The binder, an antibody Fv, covers an acidic loop bearing a tyrosine and a tryptophan, along with the neighboring strands, on a minor tail protein from Caudoviricetes. All structures and effects described here come from computation, with no experimental measurement.

Target sequence: MKIVELTPVDDYGDEWVDGHIAFPLDQITAVVTVTVGEKTSTEVYAGATRQRVAEPYDVVLSRIGAQR

Starting design: VH: QVQLQQSGPRLVRPSQTLSLTCAISGDSVSNTRVVWSWIRQSPSRGLEWLGRTRYRSSWTDDYAVSVKSRITVNPDTSRNQFTLQLNSVTPEDTALYYCARDTLELVNSGNAFDYWGQGTLVTVSS VL: QSALTQPASVSGSPGQSITISCTGTSSDPNAYRYFSWYQQHPDKAPKVLLYENSKRPSGVSSRFSGSKSGNTASLTISGLQAEDQADYHCSSLDSNARWVFGGGTKLTVL

Structure prediction before any mutation:
């Protein structure tokens, strides 16, 4: 099973200290840009999960592509 | 077991600074997985969030628009506490003030205030 | 006006179920993504009942349940008991990650 590892971000737009999240590649259905307050982040939709991550949109797409 | 113990004056004159302290036991003010907030309650406005502070790689603060020009929330790691400072108070600042801890979930970050201080009724009056 | 609208009061008889609504007023899709609910007895601090719309912290009775549809959150109390008589507050983050609270709902157990 191929995965992509990203950095989780909380509701305030802060990176989770020492936090890691892994998404199975076949479960990712969308990647979007999200802005909350002054912080911009990327949101990944996977299965029942909607999770903001710290990596920019293009970095997330690049990492997904690198796993193929 | 987390406990939040509030202290500070209960009467403040208009134009003065309201200062309250929230002492933390059972957790650290520098805990990178939580956020520390001040909330007040009045009959006319109900519960009103005022501001927060948190430590990640550095200290970051956010404040409600209504008080942003007058408020400071300060952590004190040596005493394991955080304070509210609200400048230039008016009678409209009369309220029951609470400190509260905001718990973060790892995924889908559904935050809530899981521990509250006992409340401090502050009257702003001449 | 509160950014989150709750009914001012609700009542029910012991053993019944009641539902309290909480509706956000902003059309911003990034506002009001997750709701929390708090119970407050007279002269006490609020106590969290639900977070993330429907999740219960440890120690909260399964009689309290929640849901969200669009900008409207609902708290349901089943098997109503006299001790449920209290004020109930909803809360959520606005589009700037600032907390907002509903005006509160007074529940009377008849």
């Amino acid at each position: 099973m191929k995965i992509v590892e990203l950095t989780p971000v909380d509701d305030y737009g802060d990176e989770w200290v020492d936090g890691h999240i892994a998404f199975p590649l076949d479960q990712i259905t969308a990647v979007v840009t999200v802005t909350v307050g002054e912080k911009t982040s990327t949101e990944v939709y996977a299965g029942a999960t909607r999770q903001r991550v710290a990596e920019p949109y293009d970095v997330v797409l690049s990492r997904i592509g690198a796993q193929r | 077991q987390v406990q939040l113990q509030q202290s500070g004056p209960r009467l403040v004159r208009p134009s003065q600074t309201l200062s309250l302290t929230c002492a933390i036991s059972g957790d650290s003010v520098s805990n990178t997985r939580v956020v520390w907030s001040w909330i007040r309650q009045s009959p006319s406005r109900g519960l009103e969030w005022l501001g927060r502070t948190r430590y990640r790689s550095s200290w970051t603060d956010d404040y409600a628009v209504s008080v942003k020009s007058r408020i400071t929330v300060n952590p004190d790691t040596s005493r394991n506490q955080f304070t509210l400072q609200l400048n230039s108070v008016t009678p409209e600042d009369t309220a029951l003030y609470y400190c509260a801890r905001d718990t973060l979930e790892l995924v889908n970050s559904g935050n809530a205030f899981d521990y509250w201080g006992q409340g401090t009724l502050v009257t702003v009056s001449s | 006006q509160s950014a989150l609208t709750q009914p001012a009061s609700v009542s029910g008889s012991p053993g019944q179920s009641i539902t309290i609504s909480c509706t956000g007023t902003s059309s911003d899709p990034n506002a009001y993504r997750y709701f929390s609910w708090y119970q407050q007895h007279p002269d006490k601090a609020p106590k969290v009942l639900l977070y993330e719309n429907s999740k219960r912290p440890s120690g909260v009775s399964s009689r309290f349940s929640g849901s969200k549809s669009g900008n409207t959150a609902s708290l349901t109390i089943s098997g109503l008991q006299a001790e449920d008589q209290a004020d109930y507050h909803c809360s959520s983050l606005d589009s700037n990650a600032r907390w907002v609270f509903g005006g509160g709902t007074k529940l009377t157990v008849l």

Numbering runs sequentially along each chain, without an antibody scheme. Binder residues are marked VH or VL; unmarked residues are the target's. Each variant is built on and compared with the best design so far, the reference.

The first variant has methionine in place of VH Val35, which rests against Tyr12, and glutamate in place of VL Tyr34, which grazes Arg50. Predicted affinity falls. No reliable pose emerges, so contacts cannot explain the loss.

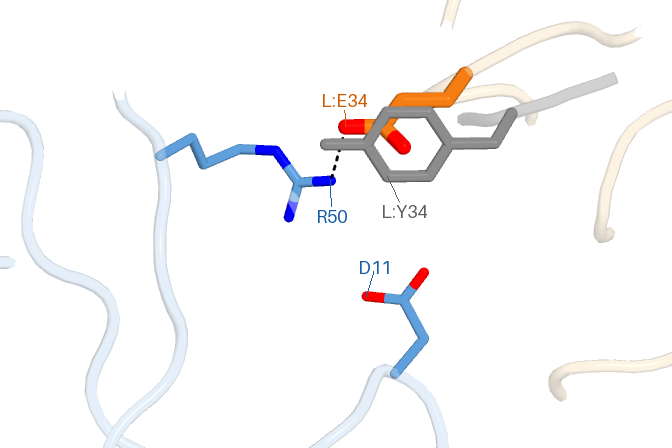
Glutamate (orange) in place of VL Tyr34 (gray), with the target's Asp11 and Arg50 in blue. In every panel, a dashed line is a polar contact in that particular model; the text counts only contacts that most of the models share.

Next comes proline in place of VH Asn111, a CDR-H3 residue lying against Asp11. This is expected to be a stronger binder and becomes the reference. Proline keeps the same contact, while VL Arg33 now sits near the like-charged Arg52. Neither explains the gain, which may come from a stiffer CDR-H3.

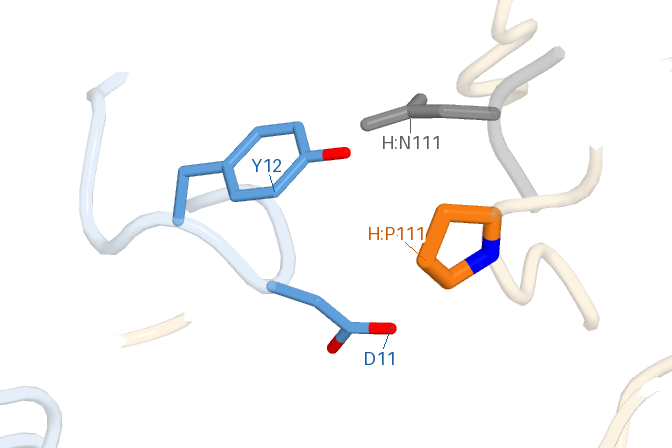
Proline in place of VH Asn111, beside Asp11 and Tyr12.

Serine in place of VH Gly110, which skims Arg50, is paired with leucine in place of VL Arg33, which forms a salt bridge with Glu43 but lies near Arg52. Predicted affinity rises, and both swaps are kept. Serine lightly touches Asp11 and Arg50, and leucine only brushes Arg52. VH Asp102 and VH Pro111 settle against Tyr12, while VH Leu106 leaves Pro8. Better packing or reduced repulsion may outweigh the lost bridge, but neither swap can be credited alone.

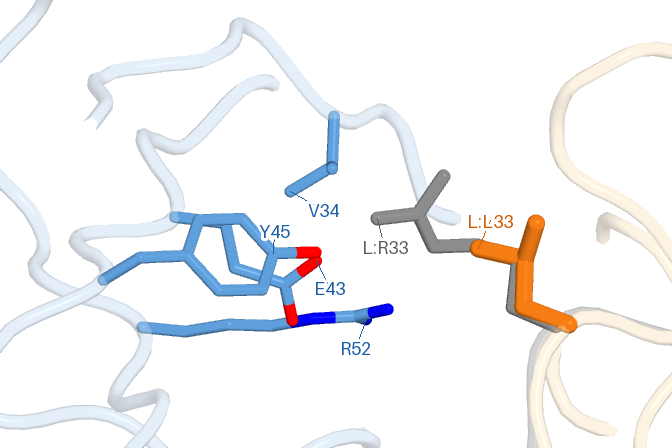
Leucine in place of VL Arg33, with Val34, Glu43, Tyr45 and Arg52.

Threonine goes in place of VH Ser109, at the edge of Arg50, and lysine in place of VL Ser95, whose backbone hydrogen-bonds to that of Gly37. The variant is about level by the score, so the reference stays. The Gly37 bond persists, as suits a contact needing no particular side chain. New hydrogen bonds, from the threonine backbone to Arg50 and from VL Asn30 to Thr35, bring no evident benefit.

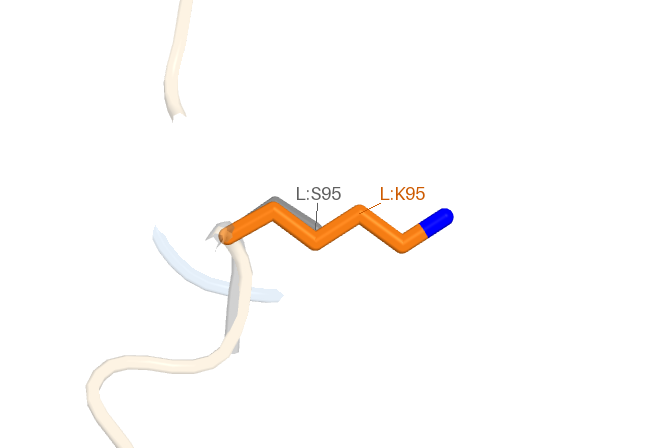
Lysine in place of VL Ser95, with no target residue near enough to draw.

Another variant carries arginine in place of VH Leu104, which packs against Asp10 and Tyr12, and tyrosine in place of VL Asn30, which touches Thr35 and hydrogen-bonds to its backbone. The pair is expected to hurt. Arginine keeps Asp10 and bonds to the Val9 backbone but leaves Tyr12; tyrosine lies on Val34 and Thr35 without the hydrogen bond. The lost ring packing and bond plausibly outweigh the new contacts.

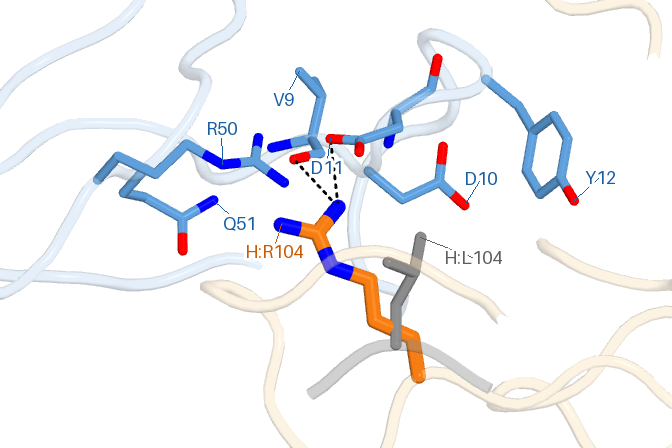
Arginine in place of VH Leu104, near Val9, Asp10, Asp11 and Tyr12.

In CDR-H2, tryptophan stands in place of VH Arg54, a salt-bridge partner of Asp14, and tyrosine in place of VH Arg56, which bridges to Asp10 and touches Asp14. Predicted affinity falls sharply, and the complex cannot be modelled with confidence. Bulky neutral rings are probably poor substitutes for positive charges beside this acidic loop.

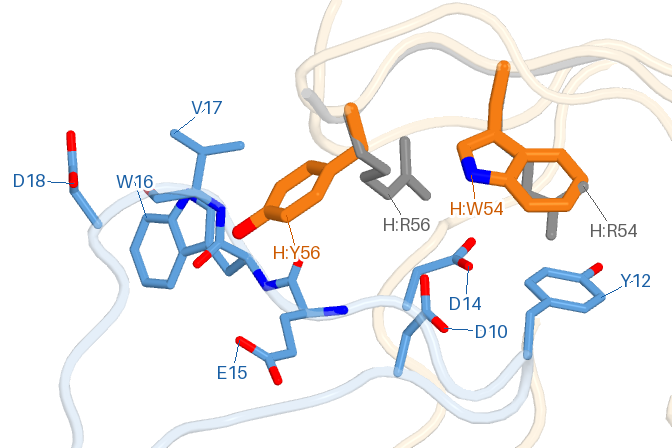
Tryptophan and tyrosine in place of VH Arg54 and VH Arg56, laid onto the reference pose near Asp10, Tyr12 and Asp14.

Tyrosine in place of VH Ala112, which has no stable target contact, accompanies arginine in place of VL Leu33, which brushes Arg52. The result is superior by the score and becomes the reference. The restored arginine bridges to Glu43 and hydrogen-bonds to Tyr45, despite nearby Arg52. VH Leu106 regains Pro8, and hydrogen bonds link VH Asn108 to Arg50 and VL Asn30 to Thr35. These contacts may account for the gain; the tyrosine makes no lasting contact, so any contribution from it is probably indirect.

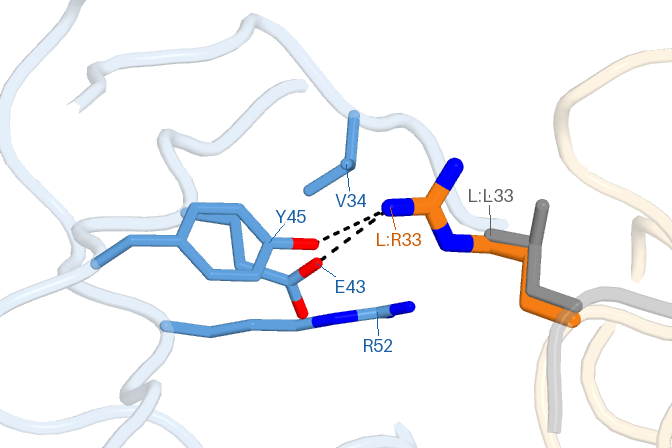
Arginine in place of VL Leu33, with Val34, Glu43, Tyr45 and Arg52.

Leucine goes in place of VH Arg52, which lies against Tyr12, and lysine in place of VH Arg56, bridged to Asp10. Together they are expected to help, and both are carried forward. Leucine preserves the Tyr12 packing. Lysine keeps the bridge, bonds to the Glu15 backbone and touches Val17, while VH Arg54 gains a bridge to Asp10. A fuller hold on the acidic loop likely offsets losses elsewhere, including the bond from VL Tyr34 to Arg50.

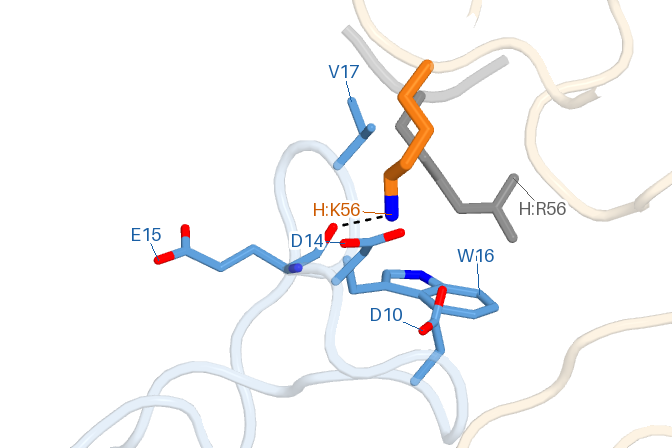
Lysine in place of VH Arg56, near Asp10, Glu15 and Val17.

A single swap puts alanine in place of VL Arg33, the partner of Glu43 and Tyr45. This is expected to be a weaker binder. Alanine makes no steady contact, and VL Asn30 loses a bond to Thr35. Arginine's polar contacts thus appear worth its proximity to Arg52, and the earlier gain with leucine may have owed more to the accompanying serine.

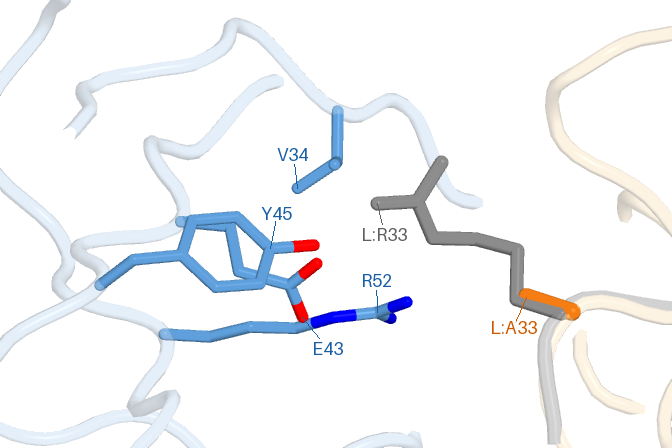
Alanine in place of VL Arg33, with Glu43, Tyr45 and Arg52.

Tyrosine in place of VH Ser110, which skims Asp11 and Arg50, comes with alanine in place of VL Ser95, backbone-bonded to Gly37. The variant is far inferior by the score. The Gly37 bond survives and tyrosine packs against Asp11, but VH Lys56 loses its Asp10 bridge and VH Pro111 leaves Tyr12. The large ring may disturb the fit against the loop.

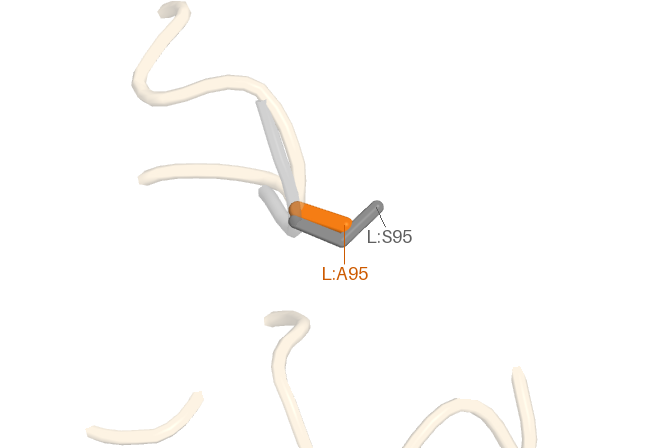
Alanine in place of VL Ser95, with no target residue within drawing range.

The next swaps are arginine in place of VH Lys56, which engages Asp10, Glu15 and Val17, and aspartate in place of VH Ser110, beside Asp11 and Arg50. Predicted affinity falls steeply. Arginine keeps the Asp10 bridge but trades Glu15 and Val17 for Asp14, and VH Arg54 loses its own bridge to Asp10. The aspartate sits near Asp11, so repulsion probably adds to these losses.

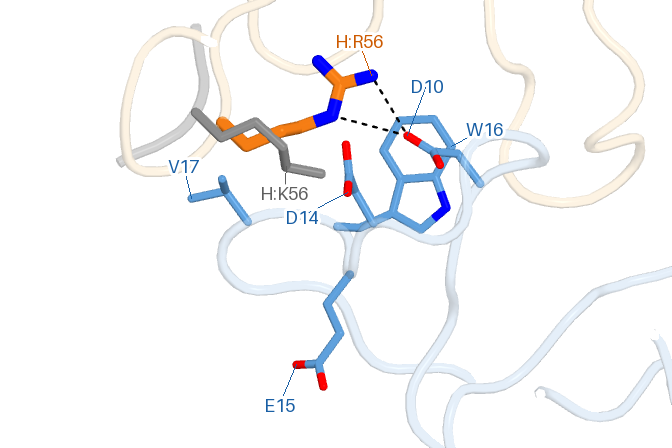
Arginine in place of VH Lys56, near Asp10, Asp14, Glu15 and Val17.

Tyrosine in place of VH Arg33, which lies on Trp16, is combined with glutamate in place of VH Ser110, the light contact of Asp11 and Arg50. A much weaker binder is expected. Without a trustworthy pose, repulsion between glutamate and Asp11 is only a guess.

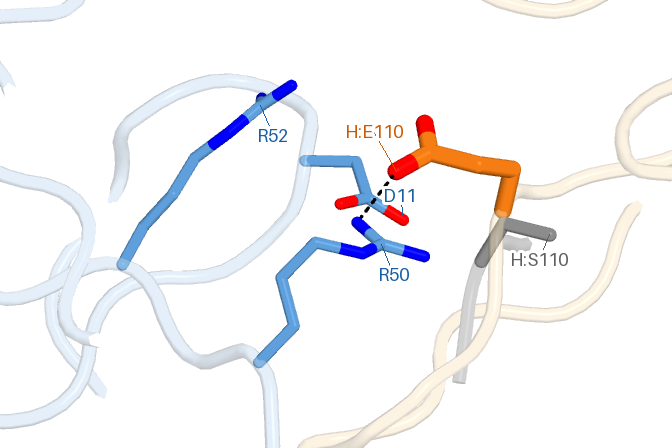
Glutamate in place of VH Ser110, with Asp11, Arg50 and Arg52.

Methionine goes in place of VH Arg33, on Trp16, and valine in place of VH Lys56, which holds Asp10, Glu15 and Val17. These swaps are expected to hurt badly. Methionine still meets Trp16, though VH Leu104 no longer does, and valine touches only Asp14. Losing lysine's salt bridge and hydrogen bond is a likely cause, although the swaps are not tested separately.

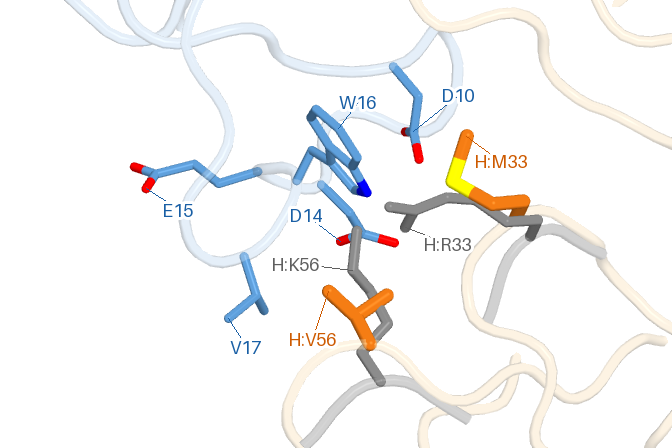
Methionine and valine in place of VH Arg33 and VH Lys56, near Asp10, Asp14 and Trp16.

Isoleucine in place of VH Val107, which touches Thr49 and bonds through its backbone to Gln51, joins threonine in place of VL Arg33, paired with Glu43 and Tyr45. By the score, this variant is inferior. Isoleucine keeps both contacts and adds Ile21, but threonine has no stable partner, and VH Asn108 loses bonds to the Ala48 and Arg50 backbones. As with alanine, removing the arginine could explain the decline.

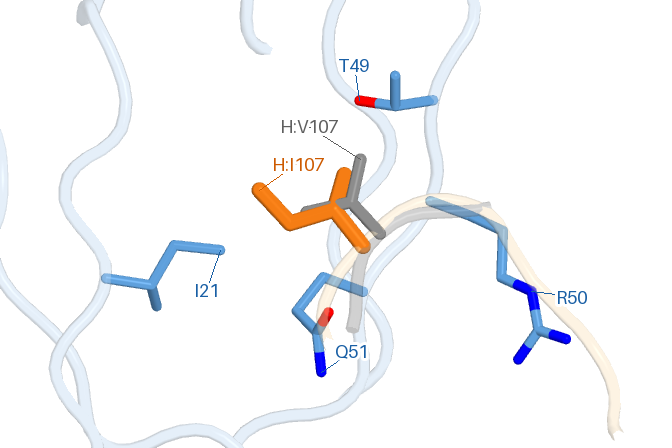
Isoleucine in place of VH Val107, with Ile21, Thr49, Arg50 and Gln51.

Phenylalanine stands in place of VH Glu105, which grazes Trp16, and methionine in place of VL Tyr34, which now hydrogen-bonds to Glu43 and Tyr45 and packs against Glu43 and Arg50. Predicted affinity falls a long way. Phenylalanine still only grazes Trp16, and methionine retains just Arg50. The missing tyrosine hydroxyl is a plausible cause, with the new ring offering little in return.

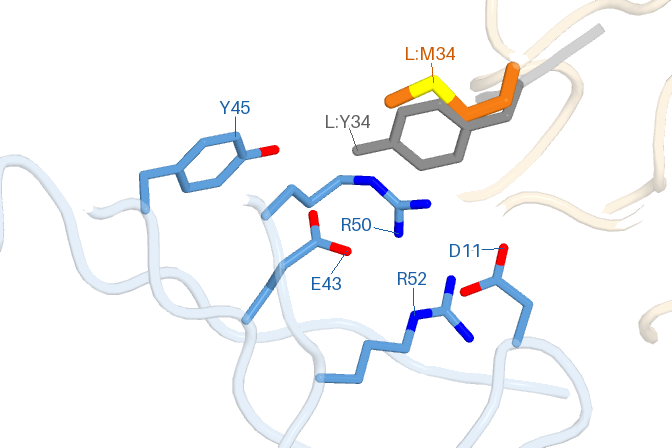
Methionine in place of VL Tyr34, near Glu43, Tyr45 and Arg50.

In CDR-L1, histidine goes in place of VL Asn30, bonded to Thr35, and tryptophan in place of VL Tyr34, bonded to Glu43 and Tyr45. This is expected to be a far weaker binder. Histidine rests on Val34 and tryptophan bonds to Asp11, while VH Leu106 loses Pro8, Trp16 and Gln51. The larger side chains seem both to break the original hydrogen bonds and to displace CDR-H3.

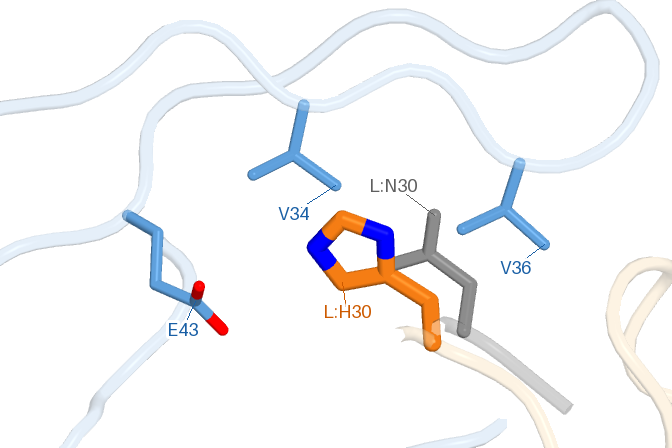
Histidine in place of VL Asn30, with the old binder laid onto the new pose near Val34, Val36 and Glu43.

Isoleucine in place of VH Leu104, nestled against Asp10, Tyr12 and Trp16, comes with tyrosine in place of VL Asn96, which skims Val36 and Gly37. Predicted affinity is essentially unchanged, and neither swap is kept. Isoleucine meets the same residues and tyrosine leans on Gly37, suggesting that both are tolerated without adding much.

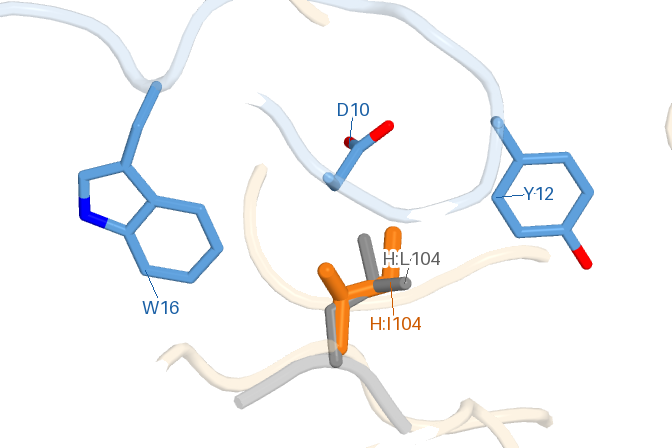
Isoleucine in place of VH Leu104, with Asp10, Tyr12 and Trp16.

Lysine in place of VH Val35, against Tyr12, is paired with threonine in place of VL Asn30, hydrogen-bonded to Thr35. The combination is greatly inferior by the score and yields no dependable pose. Methionine at VH position 35 also came with an uncertain pose, hinting that long side chains fit poorly there, though neither swap is isolated.

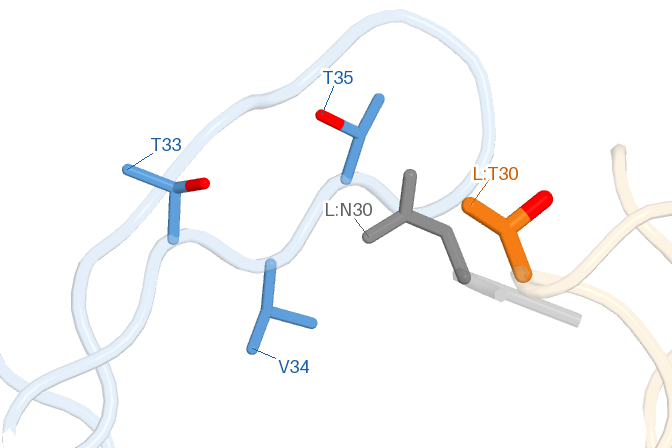
Threonine in place of VL Asn30, with Thr33, Val34 and Thr35.

The best design overall carries VH Leu52, VH Lys56, VH Ser110, VH Pro111 and VH Tyr112, with VL back at its starting sequence. It is expected to be a far stronger binder than the start, and its interface is modelled with confidence.

Final design: VH: QVQLQQSGPRLVRPSQTLSLTCAISGDSVSNTRVVWSWIRQSPSRGLEWLGLTRYKSSWTDDYAVSVKSRITVNPDTSRNQFTLQLNSVTPEDTALYYCARDTLELVNSSPYFDYWGQGTLVTVSS VL: QSALTQPASVSGSPGQSITISCTGTSSDPNAYRYFSWYQQHPDKAPKVLLYENSKRPSGVSSRFSGSKSGNTASLTISGLQAEDQADYHCSSLDSNARWVFGGGTKLTVL

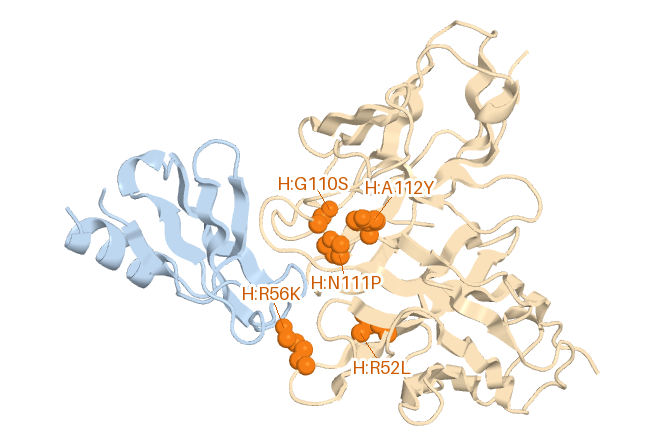
The final complex, with the target pale blue, the binder pale orange and side chains that differ from the start as orange spheres.

The predictions favor a binder that surrounds Tyr12 with nonpolar side chains (VH Val35, VH Leu52, VH Leu104 and VH Pro111) and hydrogen-bonds to it through VH Asp102 and VL Trp99. The acidic loop calls for positive charge, supplied by VH Arg54 and VH Lys56, while VH Arg33 and VH Leu106 cover Trp16. Along the strands, the predictions prefer specific polar partners: VL Asn30 for Thr35, VL Arg33 and VL Tyr34 for Glu43 and Tyr45, and VH Asn108 for the Ala48 and Arg50 backbones. Only VH Pro111 and VL Arg33 are supported by single swaps. Paired swaps argue, less directly, against bulk or negative charge at VH position 110, long side chains at VH position 35, neutralizing VH positions 54 and 56, and trading CDR-L1 hydrogen bonds for packing alone.